Mutational analysis of a minibinder against a Bacillales kinase

Target, a kinase from Bacillales (possibly a single domain of it): MNWNPGDIVRVAQRTGEYIAEVLEIHDSKLLVKVLAVTKFPTQGDLHSSYEVDVPLFHQRPALSYMEKFMTPVQGLIRYNGAIPDYKESVRQAMEREMEKLSKMAAWAERCLVELEKMHKEAFTNTK

Starting design, a 63-residue minibinder: GRIMTFEELYKAAEEIYIKLKNGEIDKEQFLDIKFDILMGFDDDDEPNFTEDLLDQVYMEATQ

Folding the sequences together gives this model.
């Protein structure tokens, strides 16, 4: 797949996903600029950096509108749709991430309840 | 590129914070500085930490 300046792509950067415009072609990498957010970056679970205990590390924002970054050409998908408004795309991506996290929390709470029942049956029952 | 030490990184972050608070640089200029730092001085592990630090500096300086 040959890329050209002005092409619009879907691209991941760390745990976030974006719609971006190709600015420059550099062999195996592209310089792109952010136009919209399609997946808000994952919060929490930074245990790969687990000794960072500073207040500055508690939030991870999405890349900013027009922010530039280099990305490998592998895994890029051509985007042919309408380009969403950036601010609205951030709101929607955040809301989807919040909804996902709420469902995960509810699931985890249900799992804990069942495990507590099993533990109580196994270790506090005299039979 | 060369790898920044944590001391060099935190000194740069402090300077960026001050410039943002003083209005010496705007968001577009901050993003250019962030890009240059990430491209010039990082390896695979440090780009993630460095990016998080710079983003937090921006958020705190402008909020």
């Amino acid at each position: 797949m040959n890329w050209n300046p002005g092409d619009i792509v879907r691209v991941a950067q760390r745990t976030g996903e974006y719609i971006a415009e190709v600015l420059e072609i550099h062999d195996s990498k592209l310089l792109v600029k952010v136009l919209a957010v399609t997946k808000f970056p994952t919060q929490g679970d930074l245990h790969s950096s687990y000794e960072v205990d500073v207040p500055l590390f508690h939030q991870r924002p999405a890349l900013s509108y027009m922010e530039k970054f280099m990305t490998p050409v592998q895994g890029l998908i051509r985007y042919n749709g309408a380009i969403p408004d950036y601010k609205e795309s951030v709101r929607q991506a955040m809301e989807r991430e919040m909804e996902k996290l709420s469902k995960m929390a509810a699931w985890a709470e249900r799992c804990l309840v069942e495990l507590e029942k099993m533990h109580k049956e196994a270790f506090t029952n005299t039979k | 590129g060369r790898i920044m030490t944590f001391e060099e990184l935190y000194k740069a972050a402090e300077e960026i914070y001050i410039k943002l608070k003083n209005g010496e640089i705007d968001k577009e200029q901050f993003l250019d500085i962030k890009f240059d730092i990430l491209m010039g001085f990082d390896d695979d592990d440090e780009p993630n930490f460095t990016e998080d630090l710079l983003d937090q500096v921006y958020m705190e300086a402008t909020q």

The site combined strand and loop residues of the target. Its strands offered a largely nonpolar patch (Leu31, Lys68, Phe69 and Met70), covered by Phe35 of binder helix 2, with binder Met39 also touching Met70. On the same helix, Leu31 rested against target Ser64 and Glu67, and Lys34 formed a salt bridge with Glu67. Binder helix 3 presented Asn48, Glu51 and Asp52 to a polar, basic region (target Gln13, Arg14 and Arg60), while its Asp55 and Met59 lay against target Pro61.

All structures and effects on binding came from computational prediction, and none was measured. Each design was made from, and compared with, the best one so far, called the working design.

1. The first design combined Gly40→Ala, Pro47→Lys and Phe49→Ile, and was predicted to bind far better than the starting design. Binder Phe49 had touched target Val52, whereas none of the new residues held a steady contact, so the contacts did not explain the gain. Glycine and proline often destabilize helices, and replacing them may have steadied helices 2 and 3, although no mutation was tested alone. All three were carried forward in the working design.

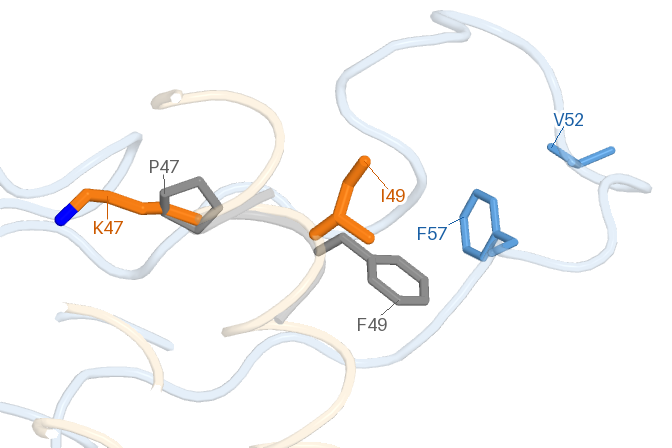
Phe49→Ile and Pro47→Lys, with old side chains in gray, new ones in orange, and target Val52 and Phe57 in blue. Throughout, dashed lines are the polar contacts of just the one model drawn; the text goes by what most predictions agree on, which may be fewer bonds.

2. With Asp42→Glu and Asp52→Glu, predicted binding was much weaker. Binder Asp42 lay in a loop without stable target contact, but Asp52 had formed salt bridges with target Arg14 and Arg60. The variant could not be placed reliably on the target and was discarded. Both mutations preserved charge, which suggested that the arginine pair may require the shorter reach of aspartate.

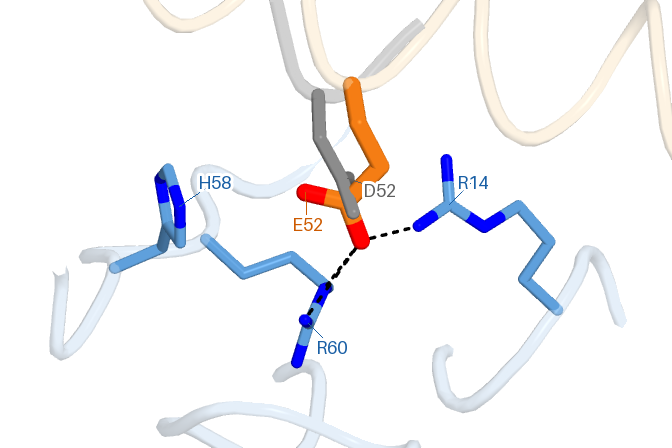
Asp52→Glu, with target Arg14, His58 and Arg60.

3. A design carrying Leu31→Gln, Asn48→Phe and Glu51→Leu ranked far lower and was dropped. Binder Leu31 had packed against target Ser64 and Glu67, while Asn48 and Glu51 had supplied polar partners for target Arg14 and Gln13. The new binding geometry was uncertain. Plausibly, the nonpolar replacements left those target side chains unsatisfied, while glutamine packed less well than leucine.

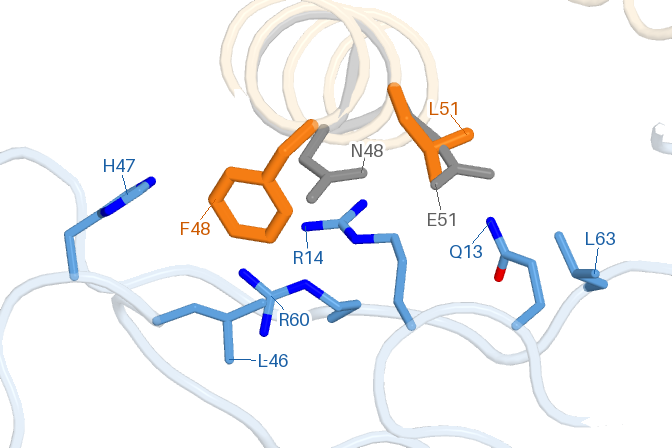
Asn48→Phe and Glu51→Leu, overlaid on the earlier pose, with target Gln13, Arg14 and Arg60 among the residues drawn.

4. Ile3→Leu with Glu51→Gln outperformed the working design in silico, and both were adopted. Binder position 3 had no stable contact in either form. Glu51 had made a salt bridge with target Arg14 but also sat near the like charge of target Glu67. Gln51 kept the hydrogen bond to target Gln13 without carrying a charge. Relief of repulsion may have outweighed the loss of both the salt bridge and the backbone hydrogen bond between binder Asn48 and Arg14.

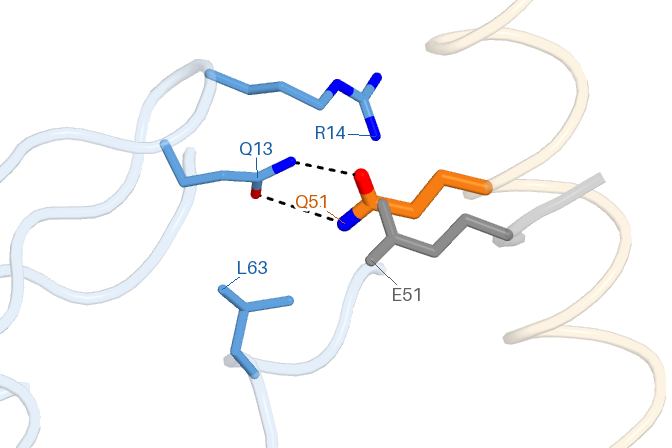
Glu51→Gln, with target Gln13, Arg14 and Leu63.

5. Lys34→Tyr and Asp55→Leu gave a design expected to be a much weaker binder, and neither was kept. Binder Lys34 had paired with target Glu67, and Asp55 had rested on target Pro61. No dependable arrangement emerged for the variant. Tyrosine cannot replace a positive charge, making the missing salt bridge a likely factor, though position 55 may also have mattered.

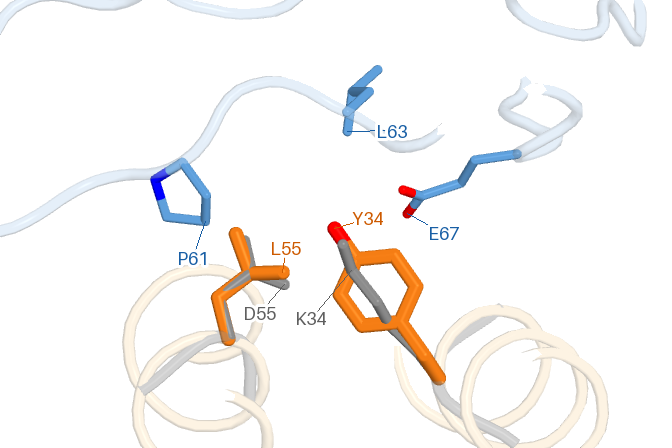
Lys34→Tyr and Asp55→Leu, superimposed on the earlier pose, with target Pro61, Leu63 and Glu67.

6. The reversions Ile49→Phe and Gln51→Glu ranked lower and were rejected. Binder Phe49 found no lasting contact. Glu51 regained its salt bridge with target Arg14 along with its proximity to target Glu67, and packing was lost between binder Lys34 and Glu67 and between binder Met59 and target Gln59. Like design 4, this pointed toward a neutral residue at position 51, although neither comparison isolated it.

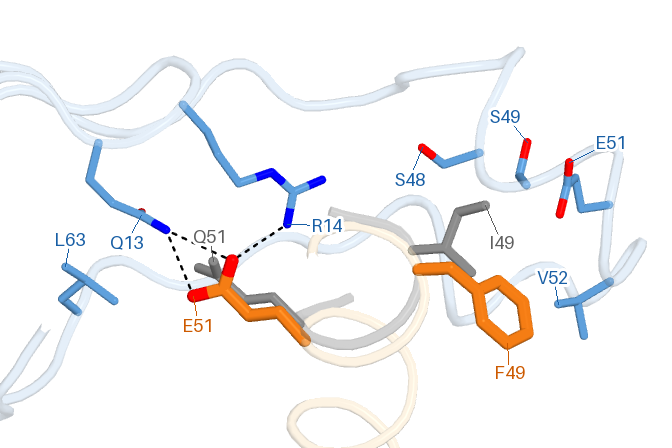
Gln51→Glu and Ile49→Phe, with target residues including Gln13, Arg14 and Val52.

7. The combination of Phe6→Ile, Tyr10→Trp and Glu60→Val was predicted to bind worse and was set aside. These positions, in binder helices 1 and 3, made no steady target contact before or after, and binder Asn48 even recovered its backbone hydrogen bond to target Arg14. The contacts thus did not account for the decline, which may have arisen within the binder's own fold.

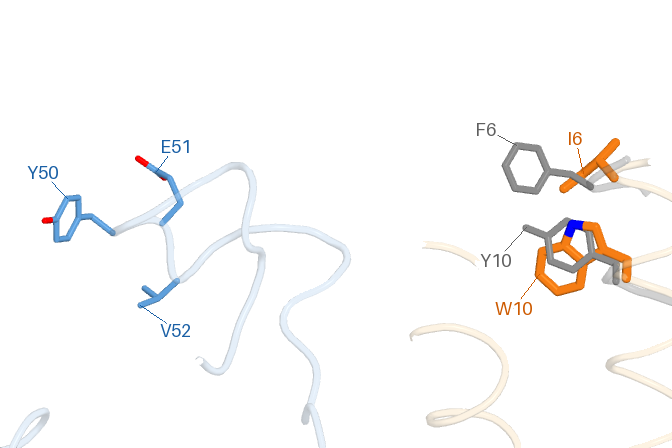
Tyr10→Trp and Phe6→Ile, with target Tyr50, Glu51 and Val52.

8. Asn48→His, Ile49→Trp and Asp52→Tyr, all in helix 3, underperformed by a wide margin in silico and were not retained. Binder Asn48 had hydrogen-bonded to target Arg14, Asp52 had bridged target Arg14 and Arg60, and Ile49 had lacked a regular partner. The variant's placement was too uncertain to assign contacts. Bulky rings and the loss of a carboxylate probably suited this basic region poorly.

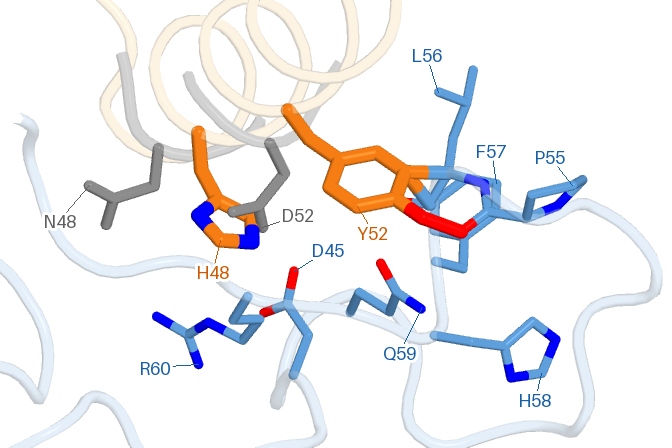
Asp52→Tyr and Asn48→His, with target residues including Phe57, His58, Gln59 and Arg60.

9. After Lys34→Trp and Asn48→Gly, predicted binding was far weaker, and the working design stood. The mutations removed the side chains that had formed a salt bridge with target Glu67 and a hydrogen bond with target Arg14, and no reliable complex was obtained. The result echoed design 5 in losing the lysine, but glycine could also have loosened helix 3.

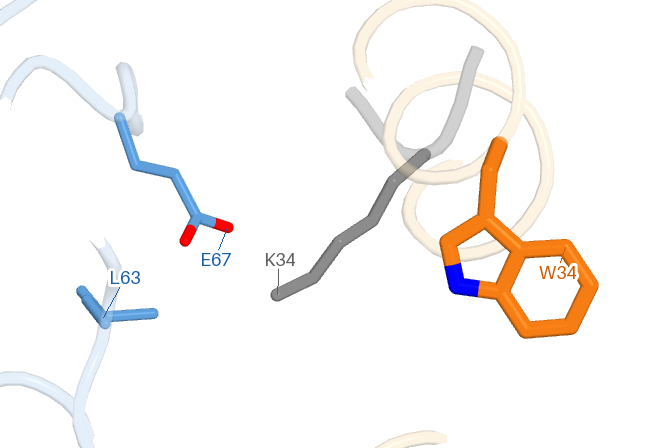
Lys34→Trp, overlaid on the earlier pose, with target Leu63 and Glu67.

10. The design with Lys27→Met and Phe35→Leu ranked lower and was not pursued. In binder helix 2, Lys27 had hydrogen-bonded to target Ser64, which methionine only grazed. Leu35 still reached target Leu31 and Lys68 but, unlike phenylalanine, missed Phe69 and Met70. Binder Met59 also lost contact with target Gln59. Thinner coverage of the nonpolar patch, the missing hydrogen bond, or both could have been responsible.

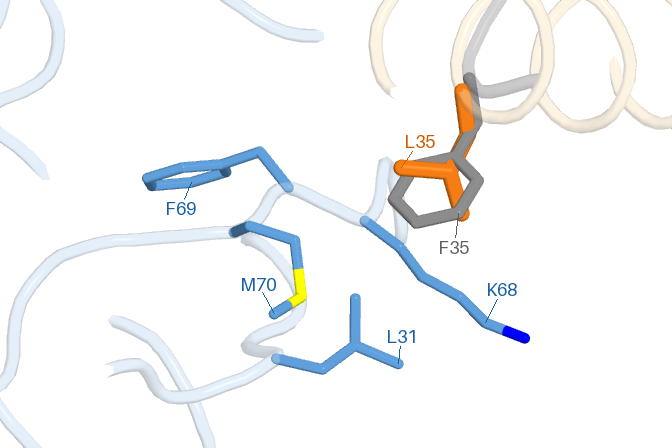
Phe35→Leu, with target Leu31, Lys68, Phe69 and Met70.

11. Lys27→Tyr paired with Glu60→Leu was predicted to bind much worse, and both were discarded. Binder Tyr27 exchanged the lysine's hydrogen bond to target Ser64 for packing against that residue and a hydrogen bond to the backbone of target Tyr65. Position 60 remained without a stable contact. These changes did not explain so large a decline, although here, as in design 7, binder Glu60 had given way to a nonpolar residue.

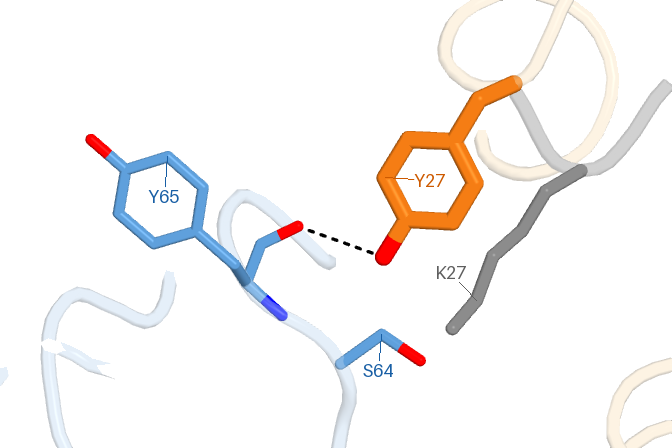
Lys27→Tyr, with target Ser64 and Tyr65.

12. Together, Asn48→Glu, Gln56→Glu and Met59→Leu underperformed in silico and were left behind. Binder Glu48 formed a salt bridge with target Arg14 in place of a hydrogen bond, Glu56 lost a marginal contact with target Leu56, and Leu59 preserved the packing against target Gln59 and Pro61. The contacts offered no clear cause, but a new salt bridge evidently did not guarantee a better ranking.

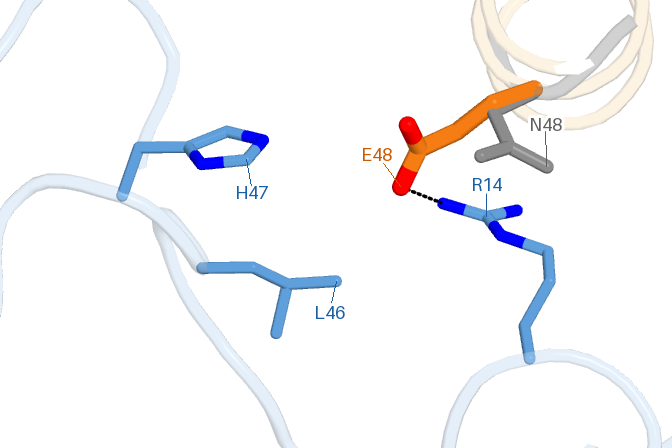
Asn48→Glu, with target Arg14, Leu46 and His47.

13. Leu38→Met and Glu46→Asp yielded a design expected to be a stronger binder, which became the working design. Neither position, in helices 2 and 3 respectively, engaged the target steadily before or after. Elsewhere, binder Asn48 regained its backbone hydrogen bond to target Arg14, and binder Gln51 added a hydrogen bond to the same arginine. The benefit was therefore probably indirect, perhaps through a small adjustment of helix 3.

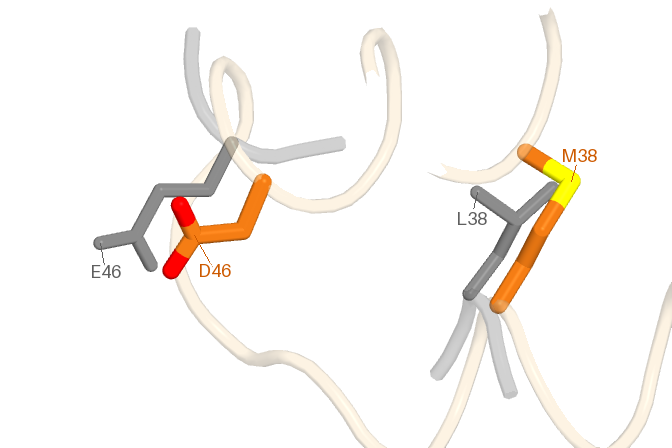
Leu38→Met and Glu46→Asp, with no target residue near enough to be drawn.

14. With Lys34→Phe, Phe35→His and Asp55→Thr, the design ranked far lower and was rejected. The original residues had contacted target Glu67, the nonpolar patch and Pro61, respectively, and the variant had no well-defined binding mode. Losing the positive charge while placing a more polar ring on the patch was a plausible cause, though the effects could not be separated.

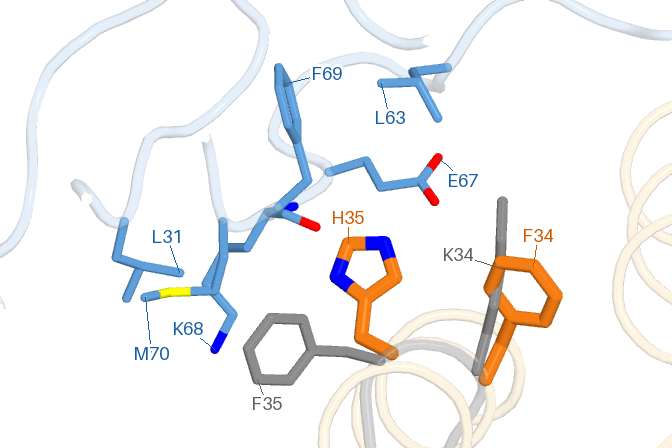
Phe35→His and Lys34→Phe, superimposed on the earlier pose, with target Leu31, Leu63 and Glu67 through Met70.

15. Predicted binding was much weaker for Leu31→Met, Asp55→Ile and Met59→Phe, and none was carried forward. Binder Leu31 had lain against target Ser64 and Glu67, Asp55 against target Pro61, and Met59 against target Gln59 and Pro61. Their replacements could not be located with confidence at the interface. Branched or aromatic side chains may have fitted poorly around Pro61, or position 31 may have needed leucine's shape.

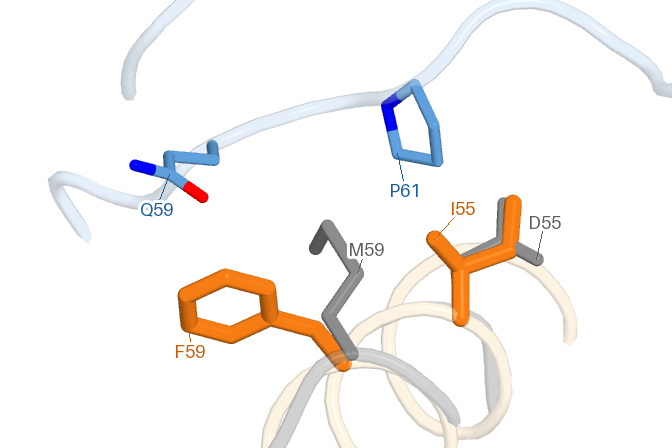
Met59→Phe and Asp55→Ile, overlaid on the earlier pose, with target Gln59 and Pro61.

16. Leu31→Ile with Asn48→Gln greatly underperformed in silico and was dropped. Binder Ile31 touched target Glu67 but no longer Ser64, and Gln48 lay against target Arg14 without the backbone hydrogen bond. The hydrogen bonds from binder Lys27 to Ser64 and from binder Gln51 to Arg14 also disappeared. Both mutations conserved chemical character, so branching or length appeared to matter at one or both positions.

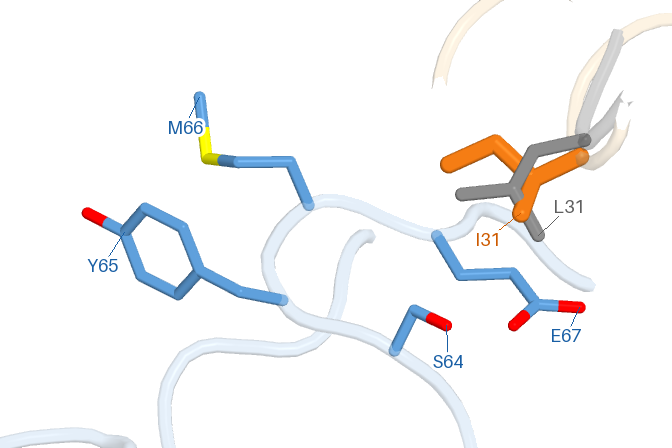
Leu31→Ile, with target Ser64, Tyr65, Met66 and Glu67.

17. Met38→Leu and Asn48→Asp left predicted binding about the same, and the working design was kept. Binder position 38 still had no steady contact. Asp48 stayed against target Arg14 and formed a salt bridge with it, while the backbone hydrogen bond and the bond from binder Gln51 to Arg14 were lost. Aspartate is close to asparagine in size, and its charge may have offset those losses.

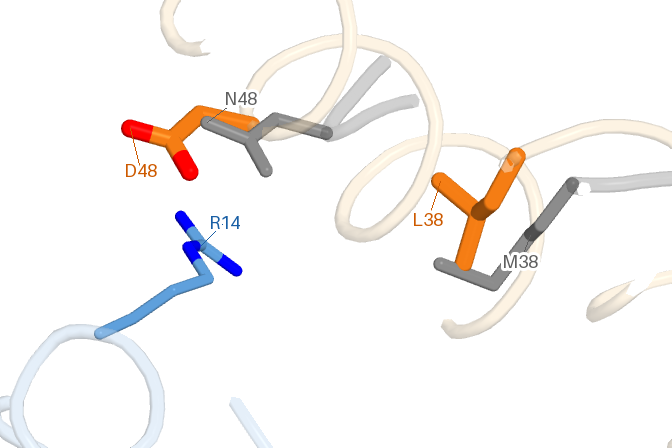
Asn48→Asp and Met38→Leu, with target Arg14.

18. A design bearing Lys34→His, Phe35→Leu and Asn48→Arg was predicted to bind far worse and was not adopted. The replaced residues had engaged target Glu67, the nonpolar patch and Arg14, and no trustworthy placement was found for the variant. A mostly neutral histidine, a smaller nonpolar side chain and a positive charge beside Arg14 could each have contributed.

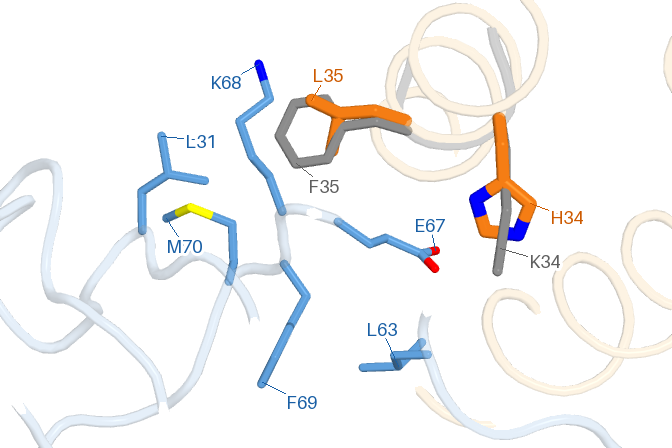
Phe35→Leu and Lys34→His, superimposed on the earlier pose, with target Leu31, Leu63 and Glu67 through Met70.

Design 13 was the best overall, ranking far higher than the starting design with a confidently predicted interface. It carried Ile3→Leu, Leu38→Met, Gly40→Ala, Glu46→Asp, Pro47→Lys, Phe49→Ile and Glu51→Gln.

Final sequence: GRLMTFEELYKAAEEIYIKLKNGEIDKEQFLDIKFDIMMAFDDDDDKNITQDLLDQVYMEATQ

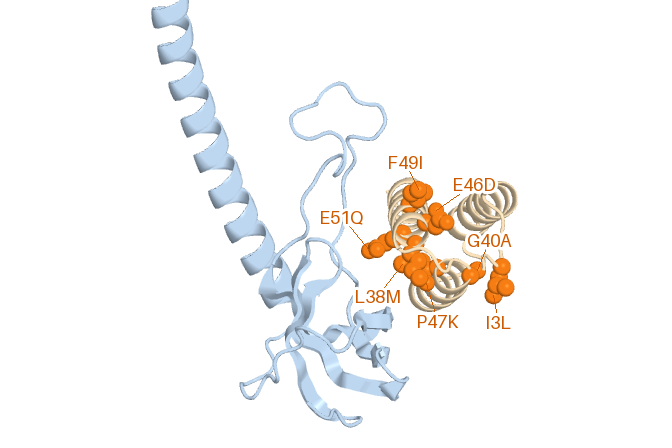
The whole final complex, with the target in pale blue, the binder in pale orange, and side chains that differ from the start as orange spheres.

Because mutations were always made in groups, preferences at single positions remained inferences. On binder helix 2, the predictions favored Lys27 as a hydrogen-bond partner for target Ser64, Leu31 against target Ser64 and Glu67, and positively charged Lys34 opposite Glu67. They also favored aromatic Phe35 across the nonpolar patch, flanked by Met39, which was never varied. On helix 3, they favored a short polar residue (Asn or Asp) at position 48 beside target Arg14, neutral Gln51 for target Gln13 and Arg14, and Asp52 between target Arg14 and Arg60, with binder Asp55 and Met59 over target Pro61.

The predictions disfavored designs that put rings in place of Lys34, shrank Phe35, reshaped Leu31, enlarged position 48 or 52, or set an acid at position 51 near target Glu67. Replacing binder Asp55 or Glu60 with nonpolar residues also accompanied weaker predicted binding. The higher-ranking designs kept the central contact residues, apart from neutralizing position 51, and otherwise differed at supporting positions, including the removal of glycine and proline from the helices.